The target is thioredoxin from an unclassified Armatimonadota bacterium.

Target sequence: MSNPIIQLTTANFKSEVLDNETPILIDFWAPWCGPCRAMKPILAEVAETVAGKARIAQLNVDDEPEIASIFGISSIPTCYLMKGNRALTSFTGVLPPGEVASRILAKVDTV

Starting antibody Fv, numbered sequentially along each chain: VH: QVQLQQPGAEVVKPGASVRLSCKASGYDFLYSAMNWVKQRPGQGLEWIGNIAPAINMINHNEKFKSKATLTADTSSSTAYMQLSSLTSDDSAVYYCARRGRSDNARLYWGQGTTLTVSS VL: DVQMTQSPASLSVSVGETVTITCRASENINNELAWYQQKQGKSPQLLVYAASNLAAGVPSRFSGSGSGTQYSLKINSLQSEDFGSYYCQHYNGATATFGSGTKLEIK

This is the structural model for those sequences.
């Protein structure tokens, strides 16, 4: 069963994140961000590892500046793990796929 | 100019609840998280939590999760913190502090409300 | 759940001395660290953000350094207006954690 990476926009943010109680990790990124490119293959691996427990998404901060402002994004890449309108955890910078998955599972399994 | 207006003092009885207010002006209240910070006399700063008004996103320091309830009224640009089951340990100065839009490090602080829990 | 360990808790020093205050984070915080100064009876004021960038209007005798889990604030040639309390803060969009503080007192 696939766990495809969701591309978030202002148009789908409410339905994919706020109105959905399945946890979702959101990668805030931009095309000009060199380290952000390293996150894409990491997130693909994480998506397989957490399939059935969490979804994985990306949000381009250049295209969605209001959402980025709500989350107070000041450096990228930054990830938020959301469940509905609750932020379960967040981190900035590139992390190995095992560390990302571990942080997700630590929060999802305690809810 | 950014302004965060807090009442100077509140006095309450043990066991009661209190709602502290923070009225904002001079920035876009909807798109900046509002933080609450506790400082007991002669002690350090403790982050209580924040609220992002546009999506009602609330984050707590785990220590305060059952003590503090954070809300926001976007029509009046006012953030609120309700503290429940008050004890003398809750006597402190409580600051509201909003985050800069592009600079998460910079907080713009209110002058604080001095809460005294006294019978 | 980042824990910040700040030291020392207090210093008694004279005008003109150089002071270093340190913070250790329980995990890599990628320079998401600020330093605040708080004078008696006042709200905290930002000194340094992103570990090493001075906030506008802060004198150059203040400097921040560090990376990963270890960060420092240095004050060269202390002035009388520098006495007060200092806090490191780990920040991101979801949380903010303060160190326990350092009280800088006149010797």
């Amino acid at each position: 069963m696939s766990n495809p990476i969701i591309q978030l926009t202002t148009a789908n943010f409410k339905s994919e994140v706020l109105d959905n109680e399945t946890p979702i990790l959101i990668d805030f990124w931009a095309p000009w961000c060199g380290p952000c490119r390293a996150m894409k293959p990491i997130l693909a691996e994480v998506a397989e590892t957490v399939a059935g427990k969490a979804r994985i998404a990306q949000l381009n901060v250049d295209d969605e500046p209001e959402i980025a402002s709500i989350f107070g994004i000041s450096s990228i890449p930054t990830c938020y793990l959301m469940k509905g309108n609750r932020a379960l955890t967040s981190f900035t910078g590139v992390l190995p796929p095992g560390e990302v998955a571990s942080r997700i599972l630590a929060k999802v399994d305690t809810v | 100019q950014v302004q965060l207006q807090q009442p100077g003092a509140e006095v309450v009885k043990p066991g009661a609840s209190v709602r502290l207010s923070c009225k904002a002006s001079g920035y876009d209240f909807l798109y900046s998280a509002m933080n609450w910070v506790k400082q007991r006399p002669g002690q350090g700063l403790e982050w209580i939590g924040n609220i992002a008004p546009a999506i009602n996103m609330i984050n707590h320091n785990e220590k305060f999760k059952s003590k503090a309830t954070l809300t926001a009224d976007t029509s009046s640009s006012t953030a609120y913190m309700q503290l429940s089951s008050l004890t003398s340990d809750d006597s402190a100065v409580y600051y509201c502090a909003r985050r800069g839009r592009s600079d998460n490090a910079r907080l713009y602080w209110g002058q604080g409300t001095t809460l005294t829990v006294s019978s | 759940d980042v824990q910040m360990t700040q030291s020392p808790a207090s210093l008694s020093v004279s005008v003109g001395e150089t002071v270093t205050i340190t913070c250790r984070a329980s995990e890599n915080i990628n320079n998401e660290l600020a330093w605040y100064q708080q004078k008696q009876g006042k709200s905290p004021q930002l000194l340094v953000y992103a570990a090493s960038n001075l906030a506008a209007g802060v004198p150059s005798r203040f400097s921040g350094s560090g990376s990963g889990t270890q960060y420092s604030l240095k004050i060269n040639s202390l002035q009388s207006e520098d006495f007060g309390s200092y806090y490191c803060q780990h920040y991101n969009g979801a949380t903010a954690t303060f160190g326990s503080g350092t009280k800088l007192e006149i010797k």

All structures and outcomes here are computed predictions, and none has been confirmed by experiment.

## VH N104D

Is VH N104D likely to hurt the interaction with the target? No, the predicted interaction stays about the same. In CDR-H3, Asn104 hydrogen-bonds to the backbone of target Gly72 and rests against Gly72 and Ser74. Aspartate, lacking the amide donor, keeps no steady contact, while VH Ser102 picks up target Ile73. The asparagine's contacts seem dispensable or replaceable, and the parent sequence stands.

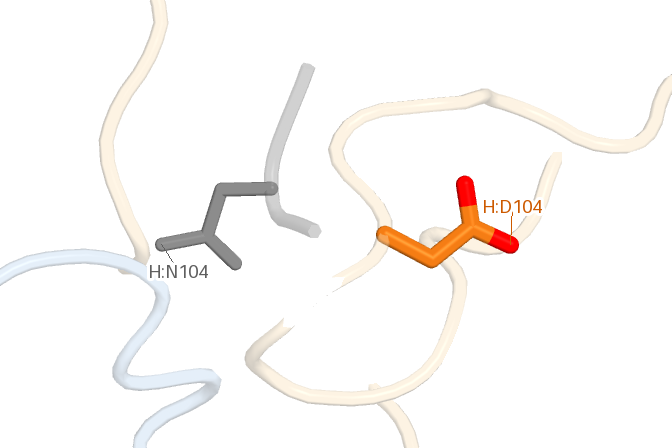
VH N104D, with the old binder overlaid on the new pose, the old side chain gray and the new orange; target residues, blue elsewhere, are too distant to draw. Each close-up shows one of several predicted models, with close polar atoms joined by dashes; the text follows the consensus of the predictions, so the two can differ.

## VL N30S

Would VL N30S be preferred over the parent sequence? No, neither is predicted to bind better. Asn30 in CDR-L1 hydrogen-bonds to the backbone of target Thr92, which the shorter serine only grazes. VH Lys65 also comes near the like-charged target Arg86. The lost bond appears to matter little, and Asn30 stays.

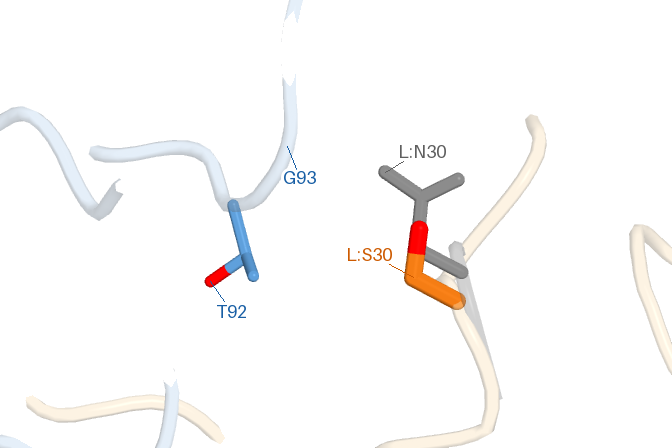
VL N30S beside target Thr92 and Gly93.

## VH S102A

Does VH S102A gain or lose affinity? Neither, in the prediction. This CDR-H3 position makes no steady target contact as serine or alanine, so the hydroxyl presumably has little to offer. The change is not kept.

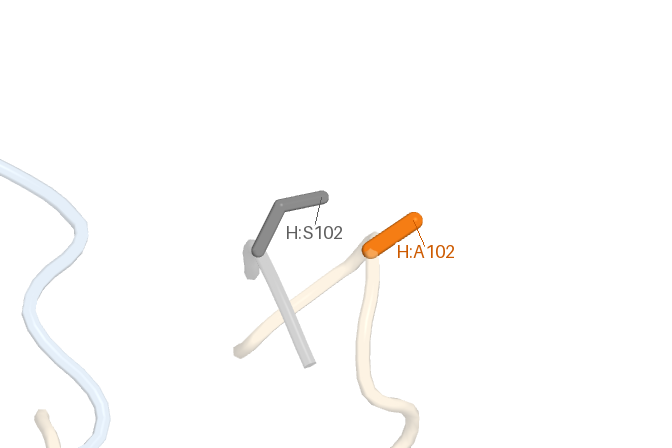
VH S102A, with no target residue near enough to draw.

## VH N56I

Is VH N56I beneficial, detrimental or neutral? It is predicted to be detrimental. Both side chains leave this CDR-H2 residue's backbone bond to target Asn85 intact. Elsewhere, VH Asn59 gains a bond to the backbone of target Ala87, but VH Tyr31 loses its packing on target Glu66, VH Asn104 leaves target Ser74, and VH Lys65 nears target Arg86. The branched isoleucine may unsettle the loop, so Asn56 remains.

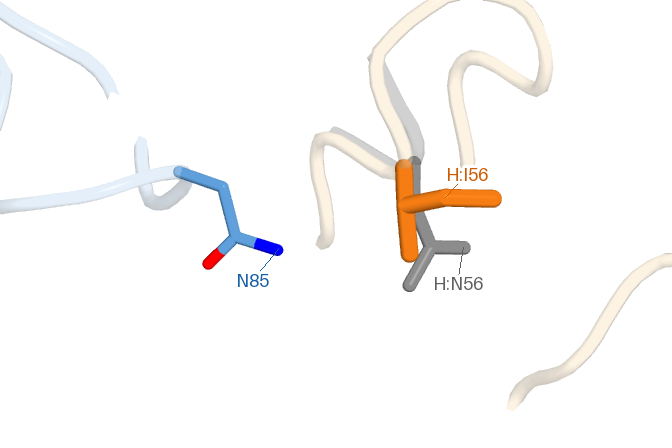
VH N56I next to target Asn85.

## VL E32R

Is VL E32R worse at binding than the parent sequence? Yes, it is predicted to be far worse. Glu32 in CDR-L1 hydrogen-bonds to target Ser75 and Thr92 and lies against the latter. With arginine, no reliable complex emerges. A longer, positive side chain probably cannot replace a carboxylate that accepts hydrogen bonds here, and the change is dropped.

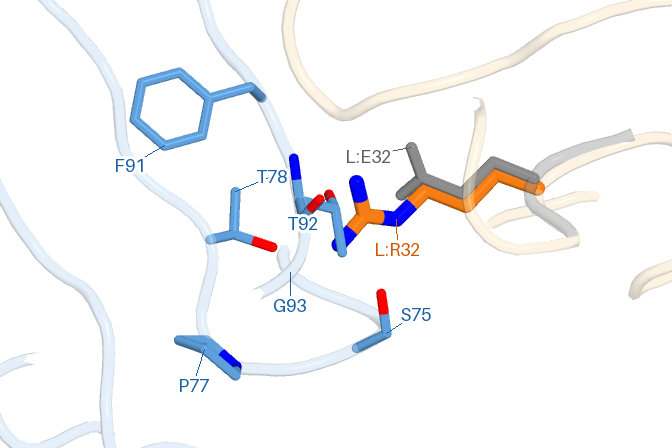
VL E32R overlaid on the earlier design's pose, near target Ser75, Phe91 and Thr92.

## VH I55L

Is VH I55L likely to weaken the interaction? Yes, the model suggests it does. Ile55 in CDR-H2 sits on a hydrophobic patch formed by the target's helical residues Leu18, Ile70 and Phe71. Leucine keeps these and reaches Phe13, and VH Ile58 gains a backbone bond to target Asn85, but VH Asn104 loses its bond to target Gly72. These contacts do not clearly explain the decline; isoleucine's shape may simply fit better. Ile55 is retained.

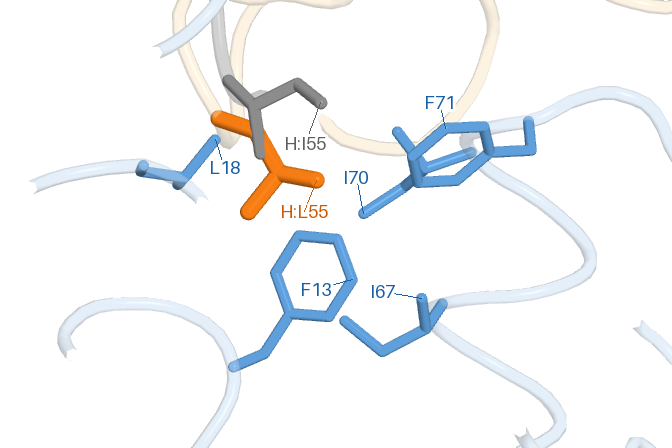
VH I55L among target Phe13, Leu18, Ile70 and Phe71.

## VH I55T

Would VH I55T be preferred for engaging the target? No, the parent sequence is predicted to bind far better and is kept. Threonine branches like isoleucine but is smaller and polar, and the variant cannot be placed on the target with confidence. Together with the leucine result, this suggests the patch needs both hydrophobic bulk and a particular shape.

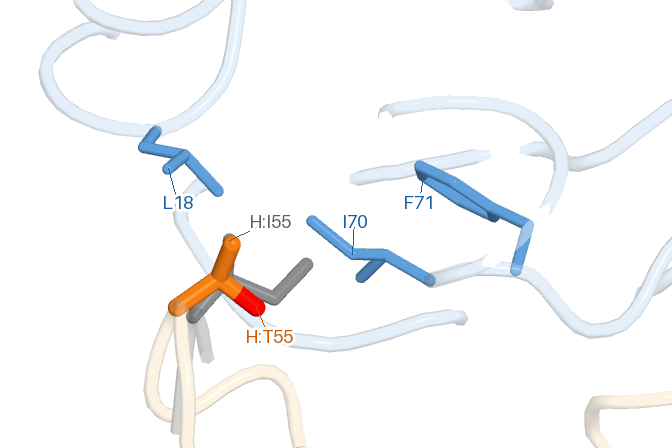
VH I55T with target Leu18, Ile70 and Phe71.

## VH A33K

Does VH A33K lose or gain affinity? It gains predicted affinity. Ala33 in CDR-H1 has no steady contact, whereas lysine reaches across to lie on target Phe71 and hydrogen-bond to its backbone and to Tyr80. VH Ile58 also pairs backbone to backbone with target Asn85 and Ala87, and VH Asn59 settles on Ala87, though VH Asn104 leaves target Ser74. A long side chain tipped with a donor apparently fills unused space. This variant becomes the parent sequence.

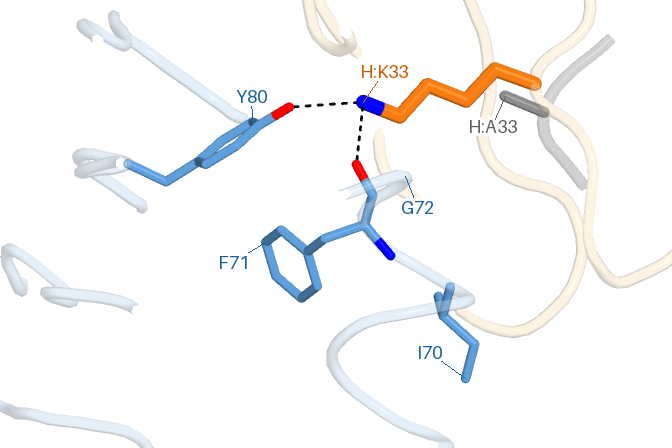
VH A33K with target Ile70, Phe71, Gly72 and Tyr80.

## VL A94R

Would VL A94R count as beneficial, detrimental or neutral? Neutral, as modelled. Ala94 in CDR-L3 rests on target Tyr80. Arginine hydrogen-bonds to Tyr80 and to the backbones of target Phe71 and Gly72, and the pose shifts. VH Lys33 gives up Phe71 and Tyr80 for target Ser69 and Ile70, while VH Tyr31 adds target Ile67. The two positive side chains seem to compete for one site, with no net gain, so Ala94 stays.

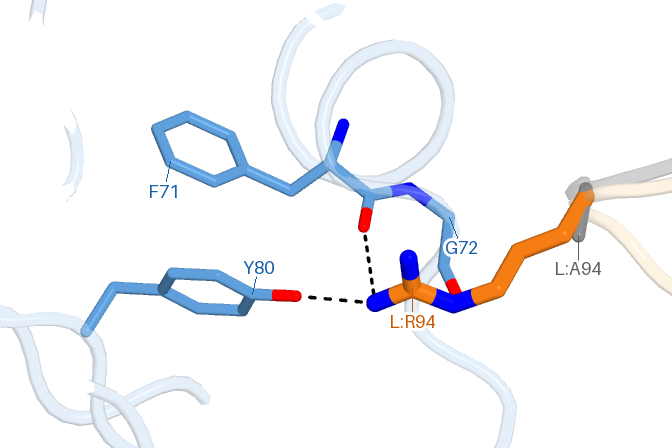
VL A94R near target Phe71, Gly72 and Tyr80, with the old binder overlaid on the new pose.

## VH N59T

Does VH N59T bind worse than the parent sequence? No, it is predicted to bind better. Asparagine and threonine at this CDR-H2 position both lean on target Ala87, so the contacts alone do not explain the gain. Threonine's methyl group may suit alanine better, or its preference for extended backbone may support the neighboring strand pairing. The change is carried forward.

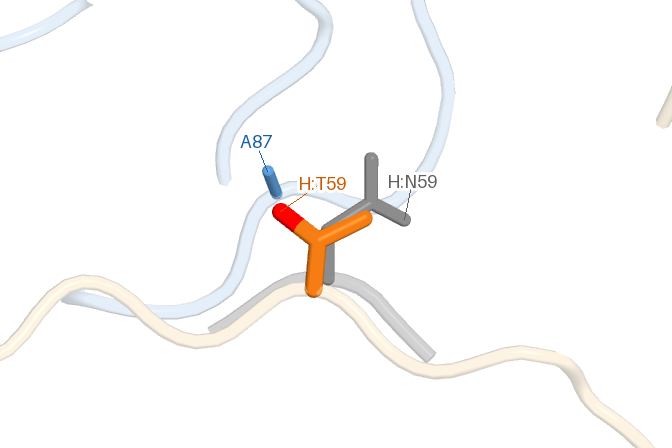
VH N59T against target Ala87.

## VL N92L

Is VL N92L likely to harm the interaction? No, it should help, according to the model. Asn92 in CDR-L3 hydrogen-bonds to Ser90 on a target strand; leucine instead packs against Thr92 on that strand. Covering the threonine's nonpolar surface is plausibly worth more than a hydrogen bond that water could also supply. Leu92 joins the parent sequence.

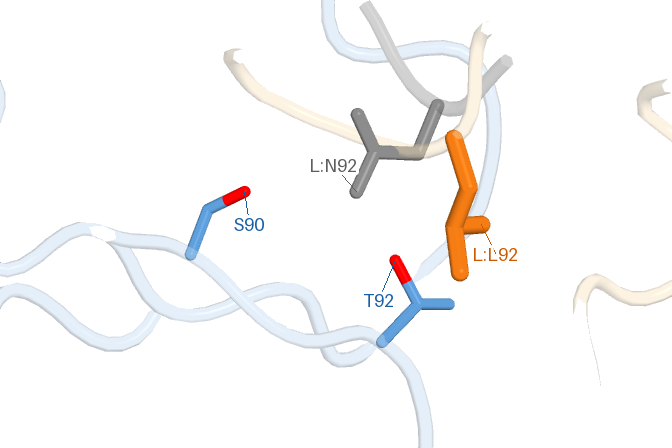
VL N92L beside target Ser90 and Thr92.

## VH R101K

Would VH R101K be favored over the parent sequence? No, their predicted binding is comparable. Both arginine and lysine at this CDR-H3 position merely brush target Ser69. With the charge preserved and so little contact, there is probably little to alter, and Arg101 remains.

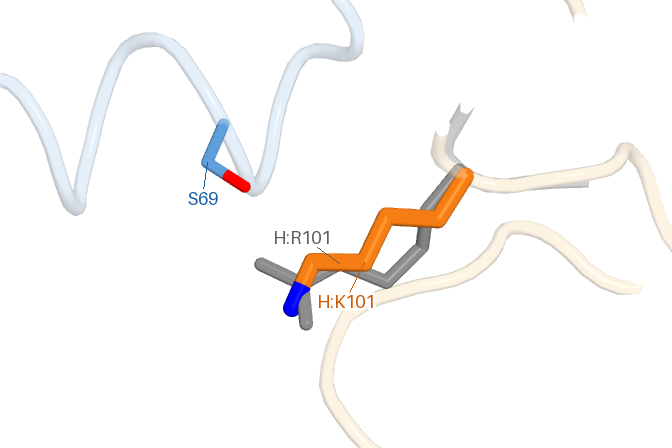
VH R101K near target Ser69.

## VL A94L

Does VL A94L gain or lose affinity? It loses a great deal of predicted affinity. Ala94 now touches target Tyr80 and makes a backbone bond to Ser90. Leucine contacts Tyr80 and the whole stretch from Ala87 to Ser90, but that bond disappears. So do the packing of VH Thr59 on target Ala87, that of VL Leu92 on target Thr92, and the salt bridge from VL Glu27 to target Arg103. Unlike the flexible arginine, which finds polar partners in a shifted pose, leucine may wedge the surfaces apart. It is discarded.

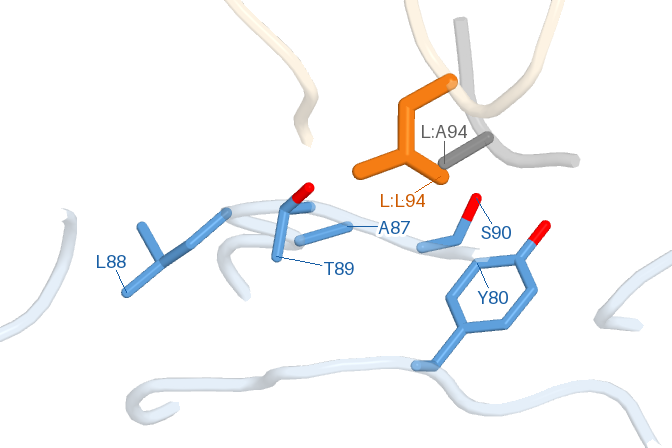
VL A94L with target Tyr80 and Ala87 through Ser90.

## VL N30S in the current background

Is VL N30S beneficial, detrimental or neutral in the current parent sequence? The prediction is again neutral. Asn30 now only skims target Thr92, and serine makes no steady contact. The position looks peripheral and is left unchanged.

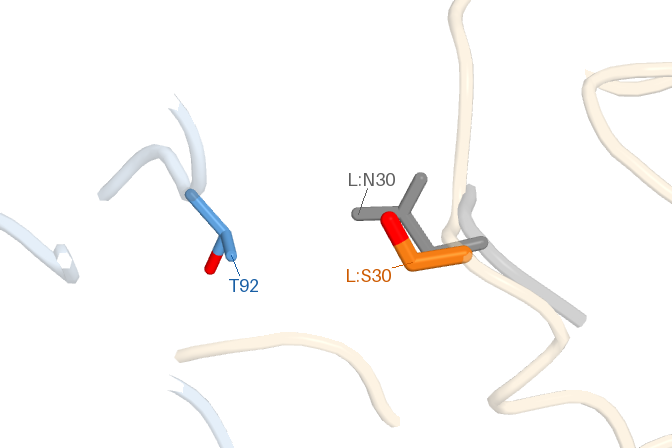
VL N30S near target Thr92.

## VH A52Y

Is VH A52Y a weaker binder than the parent sequence? Yes, it is expected to be weaker. Ala52 in CDR-H2 has only slight contact with target Ile70. Tyrosine packs against Ile70, and VL Gly93 gains a backbone bond to target Tyr80, but VH Tyr31 loses Ile70 along with its packing and hydrogen bond to target Glu66. The new ring seems to crowd out a useful neighbor, so Ala52 is kept.

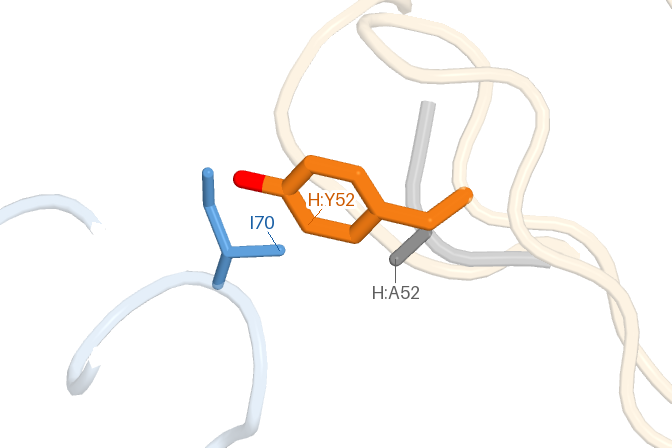
VH A52Y against target Ile70.

## VH M57R

Is VH M57R likely to hurt the interaction? Yes, the predicted loss is large. Met57 in CDR-H2 nestles among target Phe71, Met82 and Ala87. Arginine keeps only Phe71, and the antibody adopts a different pose. This nonpolar surface probably cannot accommodate a charge, and Met57 stays.

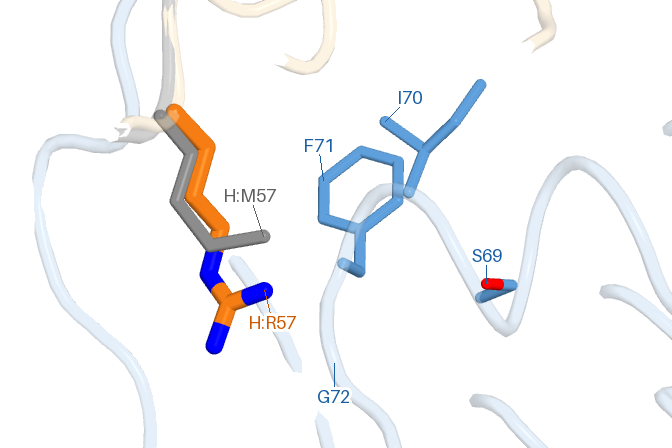
VH M57R near target Ser69 through Gly72, with the old binder overlaid on the new pose.

## What the predictions favor

The best design carries VH A33K/N59T and VL N92L. It is predicted to bind far better than the starting antibody, with a confidently modelled interface.

Final sequence: VH: QVQLQQPGAEVVKPGASVRLSCKASGYDFLYSKMNWVKQRPGQGLEWIGNIAPAINMITHNEKFKSKATLTADTSSSTAYMQLSSLTSDDSAVYYCARRGRSDNARLYWGQGTTLTVSS VL: DVQMTQSPASLSVSVGETVTITCRASENINNELAWYQQKQGKSPQLLVYAASNLAAGVPSRFSGSGSGTQYSLKINSLQSEDFGSYYCQHYLGATATFGSGTKLEIK

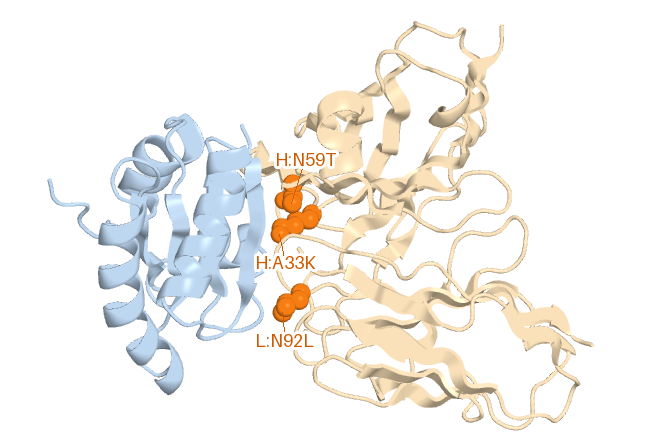
The final complex, with the target pale blue, the binder pale orange and side chains that differ from the start as orange spheres.

The predictions favor close-fitting nonpolar side chains on the target's hydrophobic patch: isoleucine at VH 55 for Leu18, Ile70 and Phe71, and methionine at VH 57 for Phe71, Met82 and Ala87. Beside them, VH Lys33 supplies a long donor for the target's Phe71 backbone and Tyr80, and VH Tyr31 covers target Glu66 and Ile70.

Along the target's strands, they favor backbone pairing through VH Ile58, threonine at VH 59 against Ala87, and leucine at VL 92 against Thr92, with VL Glu27 bridging to the helical Arg103. The changes tried at VH 101, 102 and 104 and VL 30 make little difference.

They disfavor leucine or threonine at VH 55, isoleucine at VH 56, and arginine in place of VH Met57 or VL Glu32. Alanine is best kept at VH 52 and VL 94, where a bulky tyrosine or leucine, respectively, adds local contacts at the expense of established ones.